Reshaping a nanobody against a primase-like domain

The target is a primase-like DNA-binding domain-containing protein from Hyphomicrobium, possibly just one domain of it.

Target sequence: MGDKVEELGWQVATFAADRLHPDEYSCVGSSAVWEAYLAWCRERHAVPLAFAVFHNEFEKVAEAVGMKRRQVGAHVNYDGVRVESTVTA

Starting nanobody, numbered sequentially along the chain: QVQLVETGGGLVQPGGSLKLSCAASGSDFKIIIMGWYRQAPGKQRELVATMINGDRTLSEDSVKGRFTISRDNAKNTVYLQMNSLKPEDTAVYYCNAIILSPTGSHYWGQGTQVTVSS

Predicted complex (target, then binder):
């Protein structure tokens, strides 16, 4: 059985690859990213991480690729990216 | 646009070693993850080893201790050192990169054949 922390980080990175795209005219808030992650997990029939765990892992991805983050009150915005949310009606 | 170029595959005897390389080239991209998958005949493609953010790694249990993934960030190149090769390691090995770019986020190489046979 592999290291669950590393496996969970892999899950978050895969989500990011599936749903985040560079777009210099866009920004996305951390709540929108979270909702997209929940939708992505539902599509995969996967149990989502707790928010704090997801956010910590997503911050590592954002830092690694150099997303421009801005703290806005209790929320974070990421500039220059858009996030897809695929919700089946 | 990003291209992944794999090298280093071939035929080797059991117990032997190979080193695979995968170079990412193109413009306007940032790498999140690079890694290796493999697909044996009649099987689904499976993860072999991957490196997240250039420091954390994840490997399939059957290759731990035998395969080592490493990355040269300056060259956007990932390596897979494969030691103590077994016939069950025979497969096409694919480089995978997860990147942020205007044109896409997942890239695959064309694959390189690794054959472990007497």
């Amino acid at each position: 059985m592999g290291d669950k922390v590393e496996e969970l980080g892999w899950q978050v990175a895969t989500f990011a690859a599936d749903r985040l795209h560079p777009d210099e005219y866009s920004c996305v808030g951390s709540s929108a990213v979270w909702e997209a992650y929940l939708a992505w997990c539902r599509e995969r029939h996967a149990v989502p991480l707790a928010f704090a765990v997801f956010h910590n892992e997503f911050e590592k991805v954002a830092e690694a690729v150099g997303m421009k983050r801005r703290q806005v009150g209790a929320h974070v915005n990421y500039d220059g990216v858009r996030v897809e949310s695929t919700v089946t009606a | 646009q990003v291209q992944l170029v794999e090298t280093g595959g071939g035929l080797v005897q059991p117990g032997g070693s190979l080193k695979l390389s995968c170079a990412a080239s193109g413009s306007d991209f940032k790498i999140i993850i690079m890694g290796w998958y493999r697909q044996a005949p009649g099987k689904q493609r499976e993860l072999v080893a991957t490196m997240i953010n250039g420091d954390r790694t994840l490997s399939e249990d059957s290759v731990k201790g035998r395969f080592t993934i490493s990355r040269d960030n300056a060259k956007n190149t990932v390596y897979l050192q494969m030691n103590s090769l077994k016939p069950e390691d025979t497969a096409v090995y694919y480089c995978n990169a997860i990147i942020l770019s205007p044109t896409g986020s997942h890239y695959w190489g064309q694959g390189t054949q690794v054959t472990v046979s007497s």

All structures and effects on binding here come from computation, and none has been measured.

1. Will the target be bound less tightly after T57S and L58Y in the nanobody's CDR2 loop and S105F in CDR3? Prediction: yes, less tightly. The replacements trim a methyl group and add two aromatic rings. Neither this candidate nor the starting design settles into a reliable pose, so contacts cannot explain the difference. The starting design remains the template, the best so far, on which the next candidate is built.

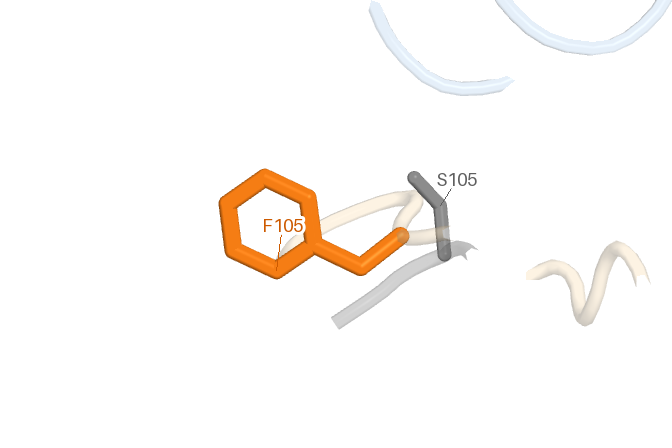
S105F, with the old binder laid onto the new pose and the old side chain gray, the new one orange and no target residue (blue in close-ups) near enough to draw. Each close-up shows one of several predicted models, with close polar atoms joined by dashes; the text goes by what most predictions agree on, which may be fewer bonds.

2. Weaker or stronger: the binder with R56Y in CDR2? Prediction: weaker. A flexible, positively charged side chain gives way to a neutral ring. The placement on the target is uncertain both before and after, so the cause stays open. The template keeps R56.

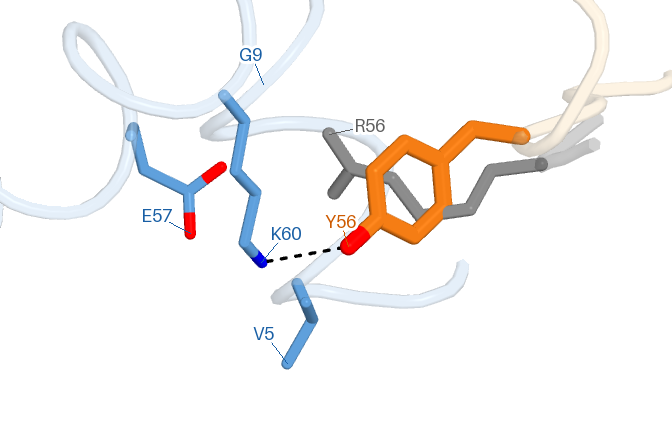
R56Y with target residues V5, G9, E57 and K60.

3. Would L58I in CDR2 together with L100I in CDR3 be a gain or a loss for binding? Prediction: a gain. A credible pose now appears, with binder I58 against target E6 and binder I100 among target L20, H21, P22 and V65. Isoleucine is as hydrophobic as leucine but branches closer to the backbone, so shape is the likely difference, though either replacement could be responsible. This candidate becomes the template.

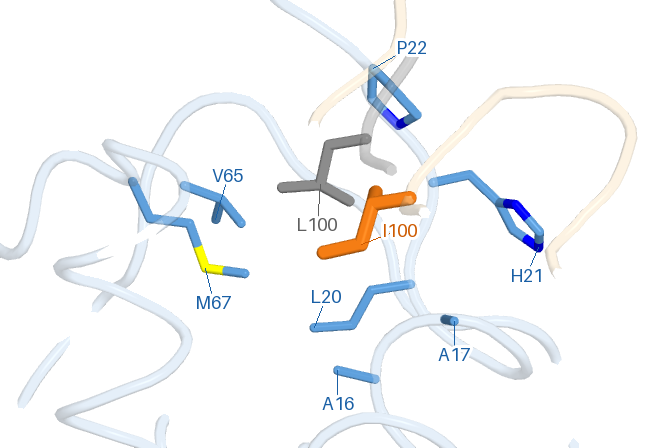
L100I with target residues including L20, H21, P22 and V65.

4. Does the nanobody hold the target less tightly with D28I in CDR1, N53D in CDR2 and H106E in CDR3? Prediction: yes, far less tightly. In the template, D28 rests on target P22, N53 lies against target V61 and A64, and H106 hydrogen-bonds to target D18. The candidate has no dependable pose. A glutamate at 106 might repel the acidic D18, but its effect cannot be separated from the others. None is kept.

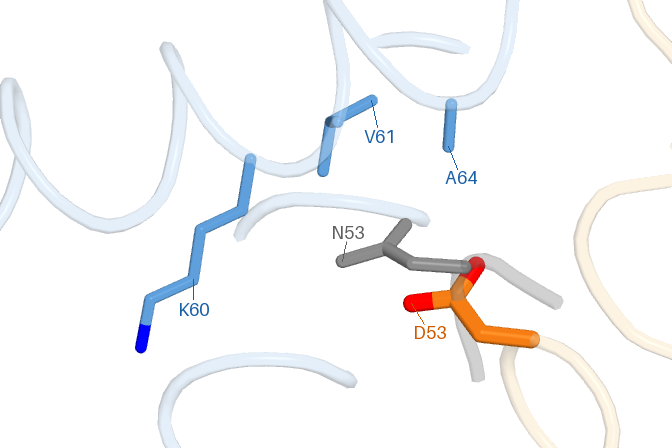
N53D with target residues K60, V61 and A64.

5. Is binding weaker or stronger with N53R in CDR2 plus I100R and S101N in CDR3? Prediction: much weaker. The pose becomes unreliable. Before the change, binder N53 meets target V61 and A64, I100 occupies the patch around target L20 and V65, and S101 has a backbone hydrogen bond to target H21. A charged arginine seems ill suited to that largely nonpolar patch, although all three replacements are suspects. The template stands.

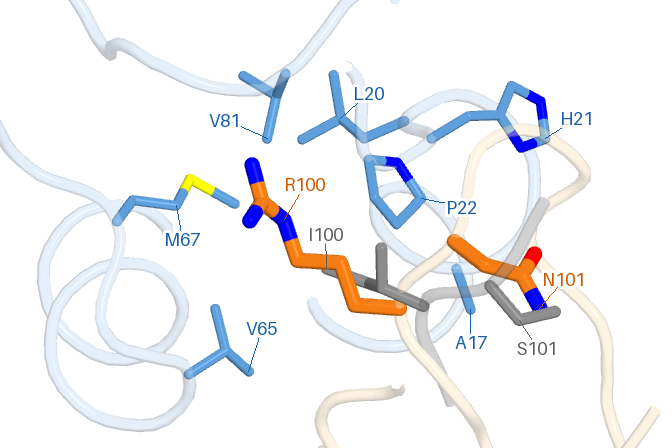
I100R and S101N, laid onto the earlier design's pose, with target residues including L20, H21, P22 and V65.

6. Would K30P in CDR1 help or hurt binding? Prediction: neither. Proline leans on target V65 just as lysine does. Nearby, binder F29 takes over from D28 against target P22, and binder I32 reaches V65. The lysine's charge appears dispensable, but with no clear gain the template is unchanged.

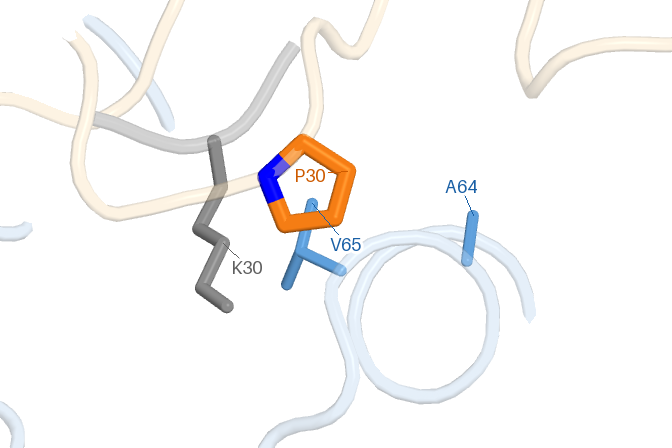
K30P with target residues A64 and V65.

7. Will the grip loosen after I58V in CDR2 and I98T in CDR3? Prediction: yes, it loosens. Binder I58 lies against target E6, whereas the shorter valine only grazes E7. Binder I98 presses on target W10, whereas threonine just skims A13, T14 and A17. Binder I32 shifts from target V61 to V65, while T50 loses target W10 and D28 loses P22. Smaller side chains probably cover this helix less well, and both replacements are dropped.

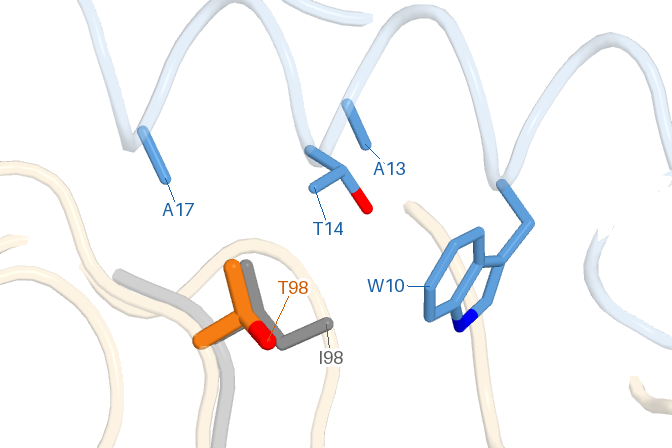
I98T with target residues W10, A13, T14 and A17.

8. Weaker or stronger: the binder with D28T and I31P in CDR1 and I52L in CDR2? Prediction: much stronger. Binder L52 sits firmly against target G9 and W10, which isoleucine only brushes. Position 28 still meets target P22, and position 31 remains at the fringe of target V65. The unchanged binder F29 now nestles against target P22, V65 and M67, perhaps because proline stiffens its loop.

These additions seem to outweigh the lost contacts of binder I98 with target W10, I100 with P22, and S105's hydrogen bond to D18. No replacement can be credited alone, and all three enter the template.

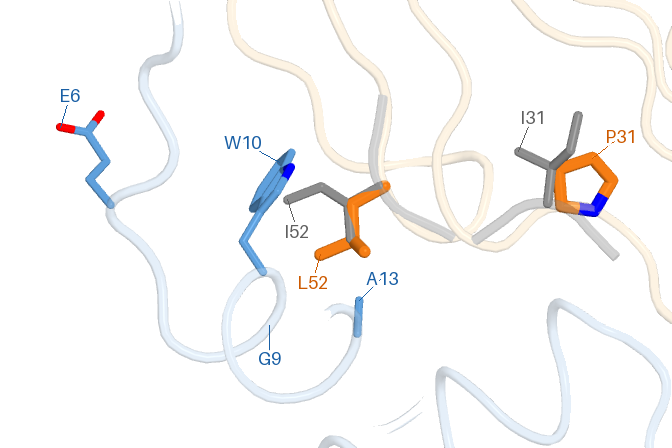
I52L and I31P with target residues E6, G9, W10 and A13.

9. Would I100N in CDR3 be a gain or a loss for binding? Prediction: a large loss. The template's I100 fits against target A16, L20 and H21, and with asparagine there the complex no longer has a trustworthy pose. This single replacement suggests that the site needs a nonpolar side chain, since burying an amide is costly without hydrogen-bond partners. The same reasoning fits the arginine in candidate 5. I100 stays.

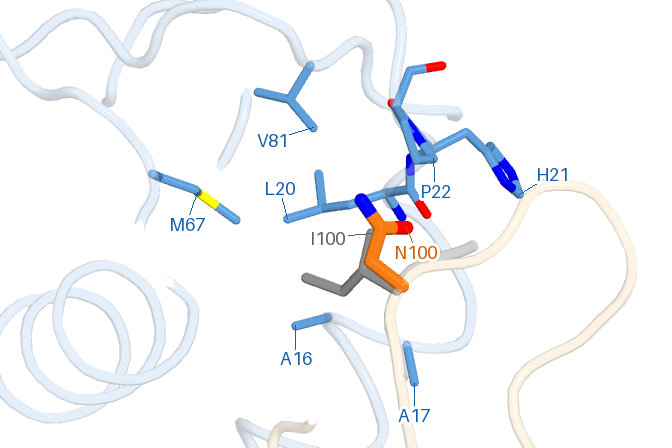
I100N, laid onto the earlier design's pose, with target residues including A16, L20 and H21.

10. Will the target be held less tightly after K30R in CDR1? Prediction: no, about equally tightly. Both residues touch target V65 and form a backbone-to-backbone hydrogen bond with it. Arginine adds hydrogen bonds to the backbone of target E63 and A64, yet these bring no clear benefit, possibly because water serves those groups just as well. The template retains lysine.

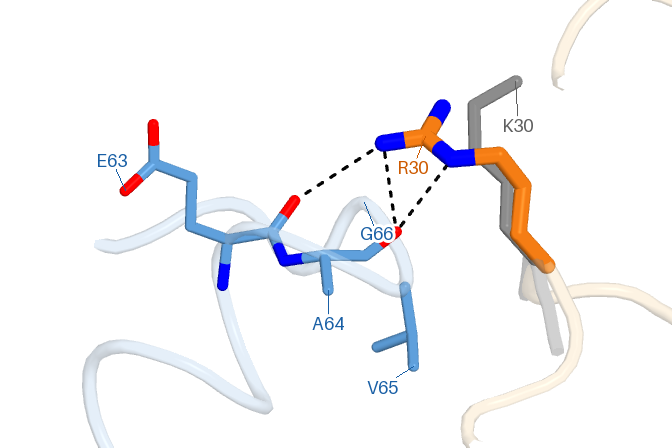
K30R with target residues E63, A64, V65 and G66.

11. Does pairing K30R with I33A, both in CDR1, make binding weaker or stronger? Prediction: neither. The arginine bonds to the target as before. Binder I33 spans target W10 and A13, while alanine reaches only W10. New contacts from binder N53 to target K60, I58 to E6 and I98 to W10 may make up the difference. The template does not change.

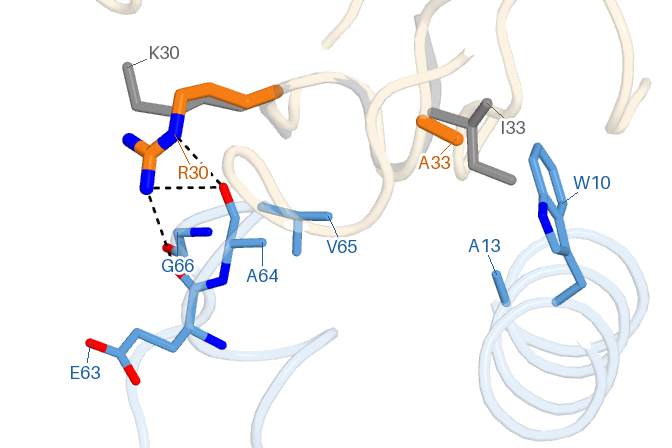
K30R and I33A with target residues including W10, A13, E63, A64 and V65.

12. Is I98L in CDR3 a gain or a loss for binding? Prediction: a gain. In the template, isoleucine makes only glancing contact with target A17. Leucine settles onto both A13 and A17, and binder I100 regains target P22. Those small alanines, one helical turn apart, leave a shallow nonpolar surface that leucine, branching farther from the backbone, seems better able to cover. L98 joins the template.

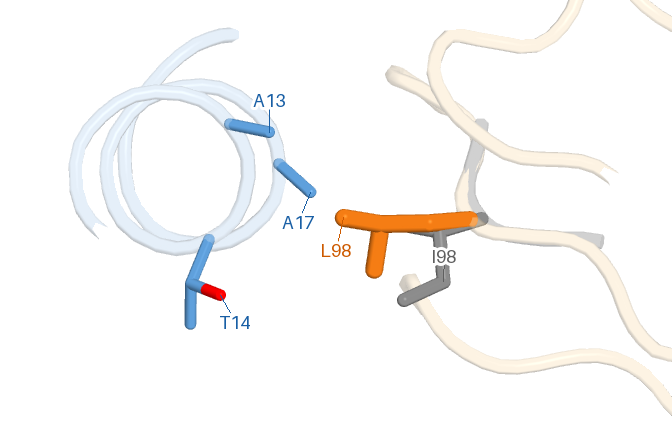
I98L with target residues A13, T14 and A17.

13. Will binding slacken after K30P and I33A in CDR1? Prediction: no, it stays about the same. Proline keeps the contact with target V65, but the backbone hydrogen bond disappears, consistent with proline's lack of an amide hydrogen. Alanine again keeps target W10 and gives up A13. Elsewhere, binder I100 loses target A16, while N53 picks up target K60 and I58 picks up E6. The changes apparently balance, and neither replacement is adopted.

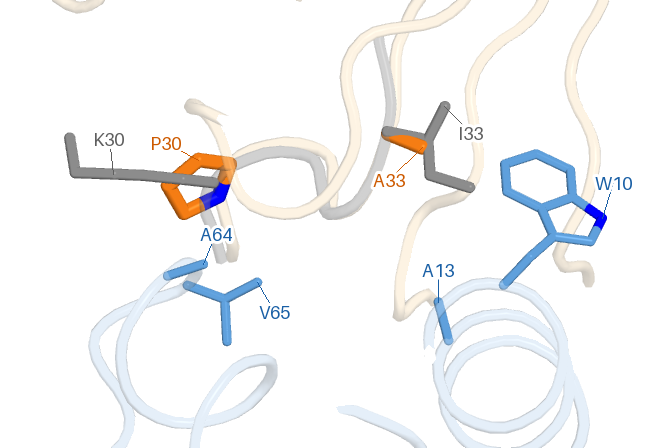
K30P and I33A with target residues W10, A13, A64 and V65.

14. Weaker or stronger: the binder with F29S and K30L in CDR1? Prediction: far weaker. The template's F29 bridges target P22, V65 and M67, with K30 alongside on V65, and the candidate cannot be placed with confidence. Because position 30 tolerates both proline and arginine, trading the large hydrophobic ring for a small polar serine is the likelier cause, though F29S is not tested alone. The template is kept.

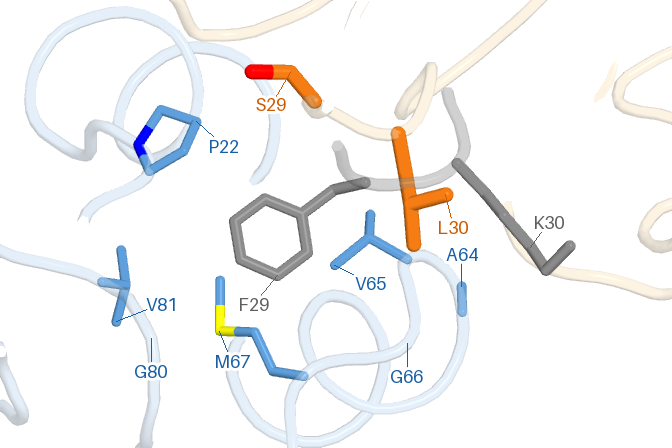
F29S and K30L, laid onto the earlier design's pose, with target residues including P22, V65 and M67.

15. Would K30R in CDR1, N53D in CDR2 and P102S in CDR3 add up to a gain or a loss? Prediction: neither one. Arginine again bonds to the backbone of target E63 and A64, and aspartate touches target A64 as asparagine does. Binder P102 rests against target P22, whereas serine only brushes H21 and P22, and binder I100 also slips off P22. N53D, also part of candidate 4, seems tolerable in this setting. Nothing is carried forward.

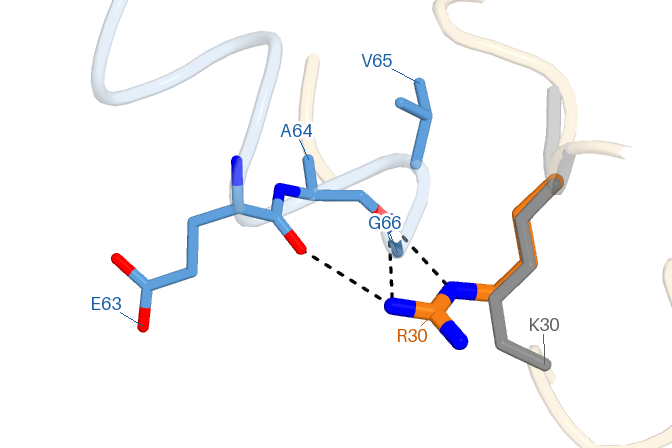
K30R with target residues E63, A64, V65 and G66.

16. Will the target be bound less tightly after M51A in CDR2? Prediction: no, about as tightly. Methionine and alanine both have only marginal contact with target W10, so the long side chain probably contributes little to the interface. The template keeps M51.

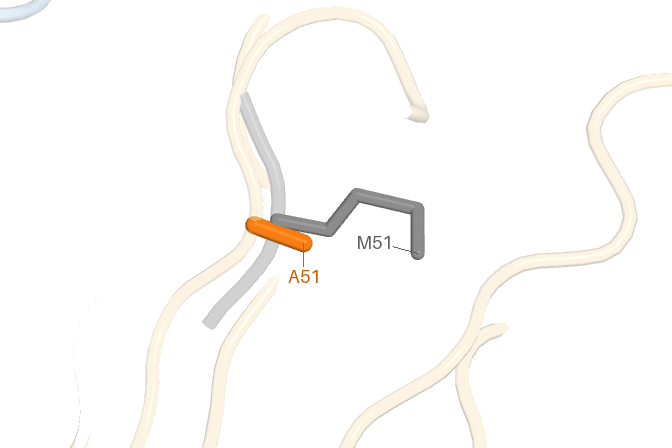
M51A, with no target residue close enough to be drawn.

17. Is the binder weaker or stronger with K30W in CDR1 and L52M in CDR2? Prediction: weaker. Tryptophan spreads over target V65, M67 and V81, but the backbone hydrogen bond to V65 is gone, and binder F29 loses target P22, V65 and M67. Methionine keeps target G9 but lacks leucine's contact with W10. Binder I32 gains target A16 and L98 gains T14, apparently too little to compensate. The tryptophan may displace F29, though either replacement could be costly. Both are set aside.

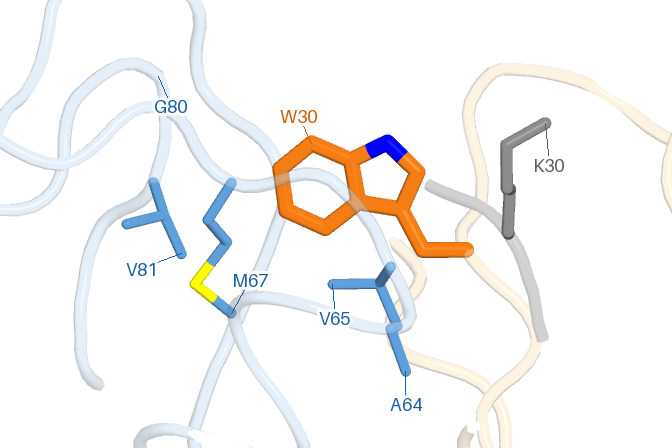
K30W with target residues including V65, M67 and V81.

The best design overall is candidate 12, which carries D28T, I31P, I52L, L58I, I98L and L100I. It has a confidently modelled interface and is predicted to bind far better than the starting nanobody.

Final sequence: QVQLVETGGGLVQPGGSLKLSCAASGSTFKPIIMGWYRQAPGKQRELVATMLNGDRTISEDSVKGRFTISRDNAKNTVYLQMNSLKPEDTAVYYCNALIISPTGSHYWGQGTQVTVSS

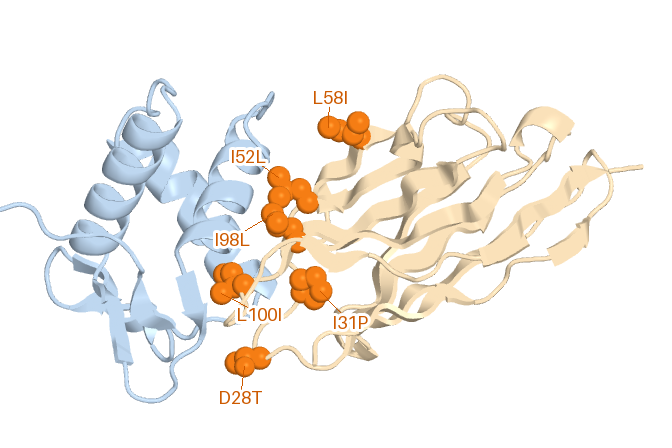
The whole final complex, with the target pale blue, the binder pale orange and side chains that differ from the start as orange spheres.

For this target, the predictions favor well-fitted hydrophobic side chains on two neighboring surfaces. One is the helix face bearing target G9, W10, A13 and A17. Leucine suits it at binder position 98 and appears to at 52, with I33, T50 and I58 also gathered around W10. The other runs from target L20, H21 and P22 across to V65 and M67. It favors isoleucine at binder position 100 and probably an aromatic ring at 29, supported by binder I32 on V65 and by T28 and P102 on P22.

Polar contacts complete the modelled interface. Binder K30 and S101 make backbone hydrogen bonds to target V65 and H21, and binder R56 forms a salt bridge with target E57, despite the like charge of target K60 nearby. There is some freedom at binder positions 30, 33, 51, 53 and 102, and extra hydrogen bonds from position 30 offer no clear advantage.

The predictions argue most directly against a polar side chain at binder position 100. Less certainly, they discourage a small polar residue at 29 or 98, and bulk at 30 that pushes F29 off the target.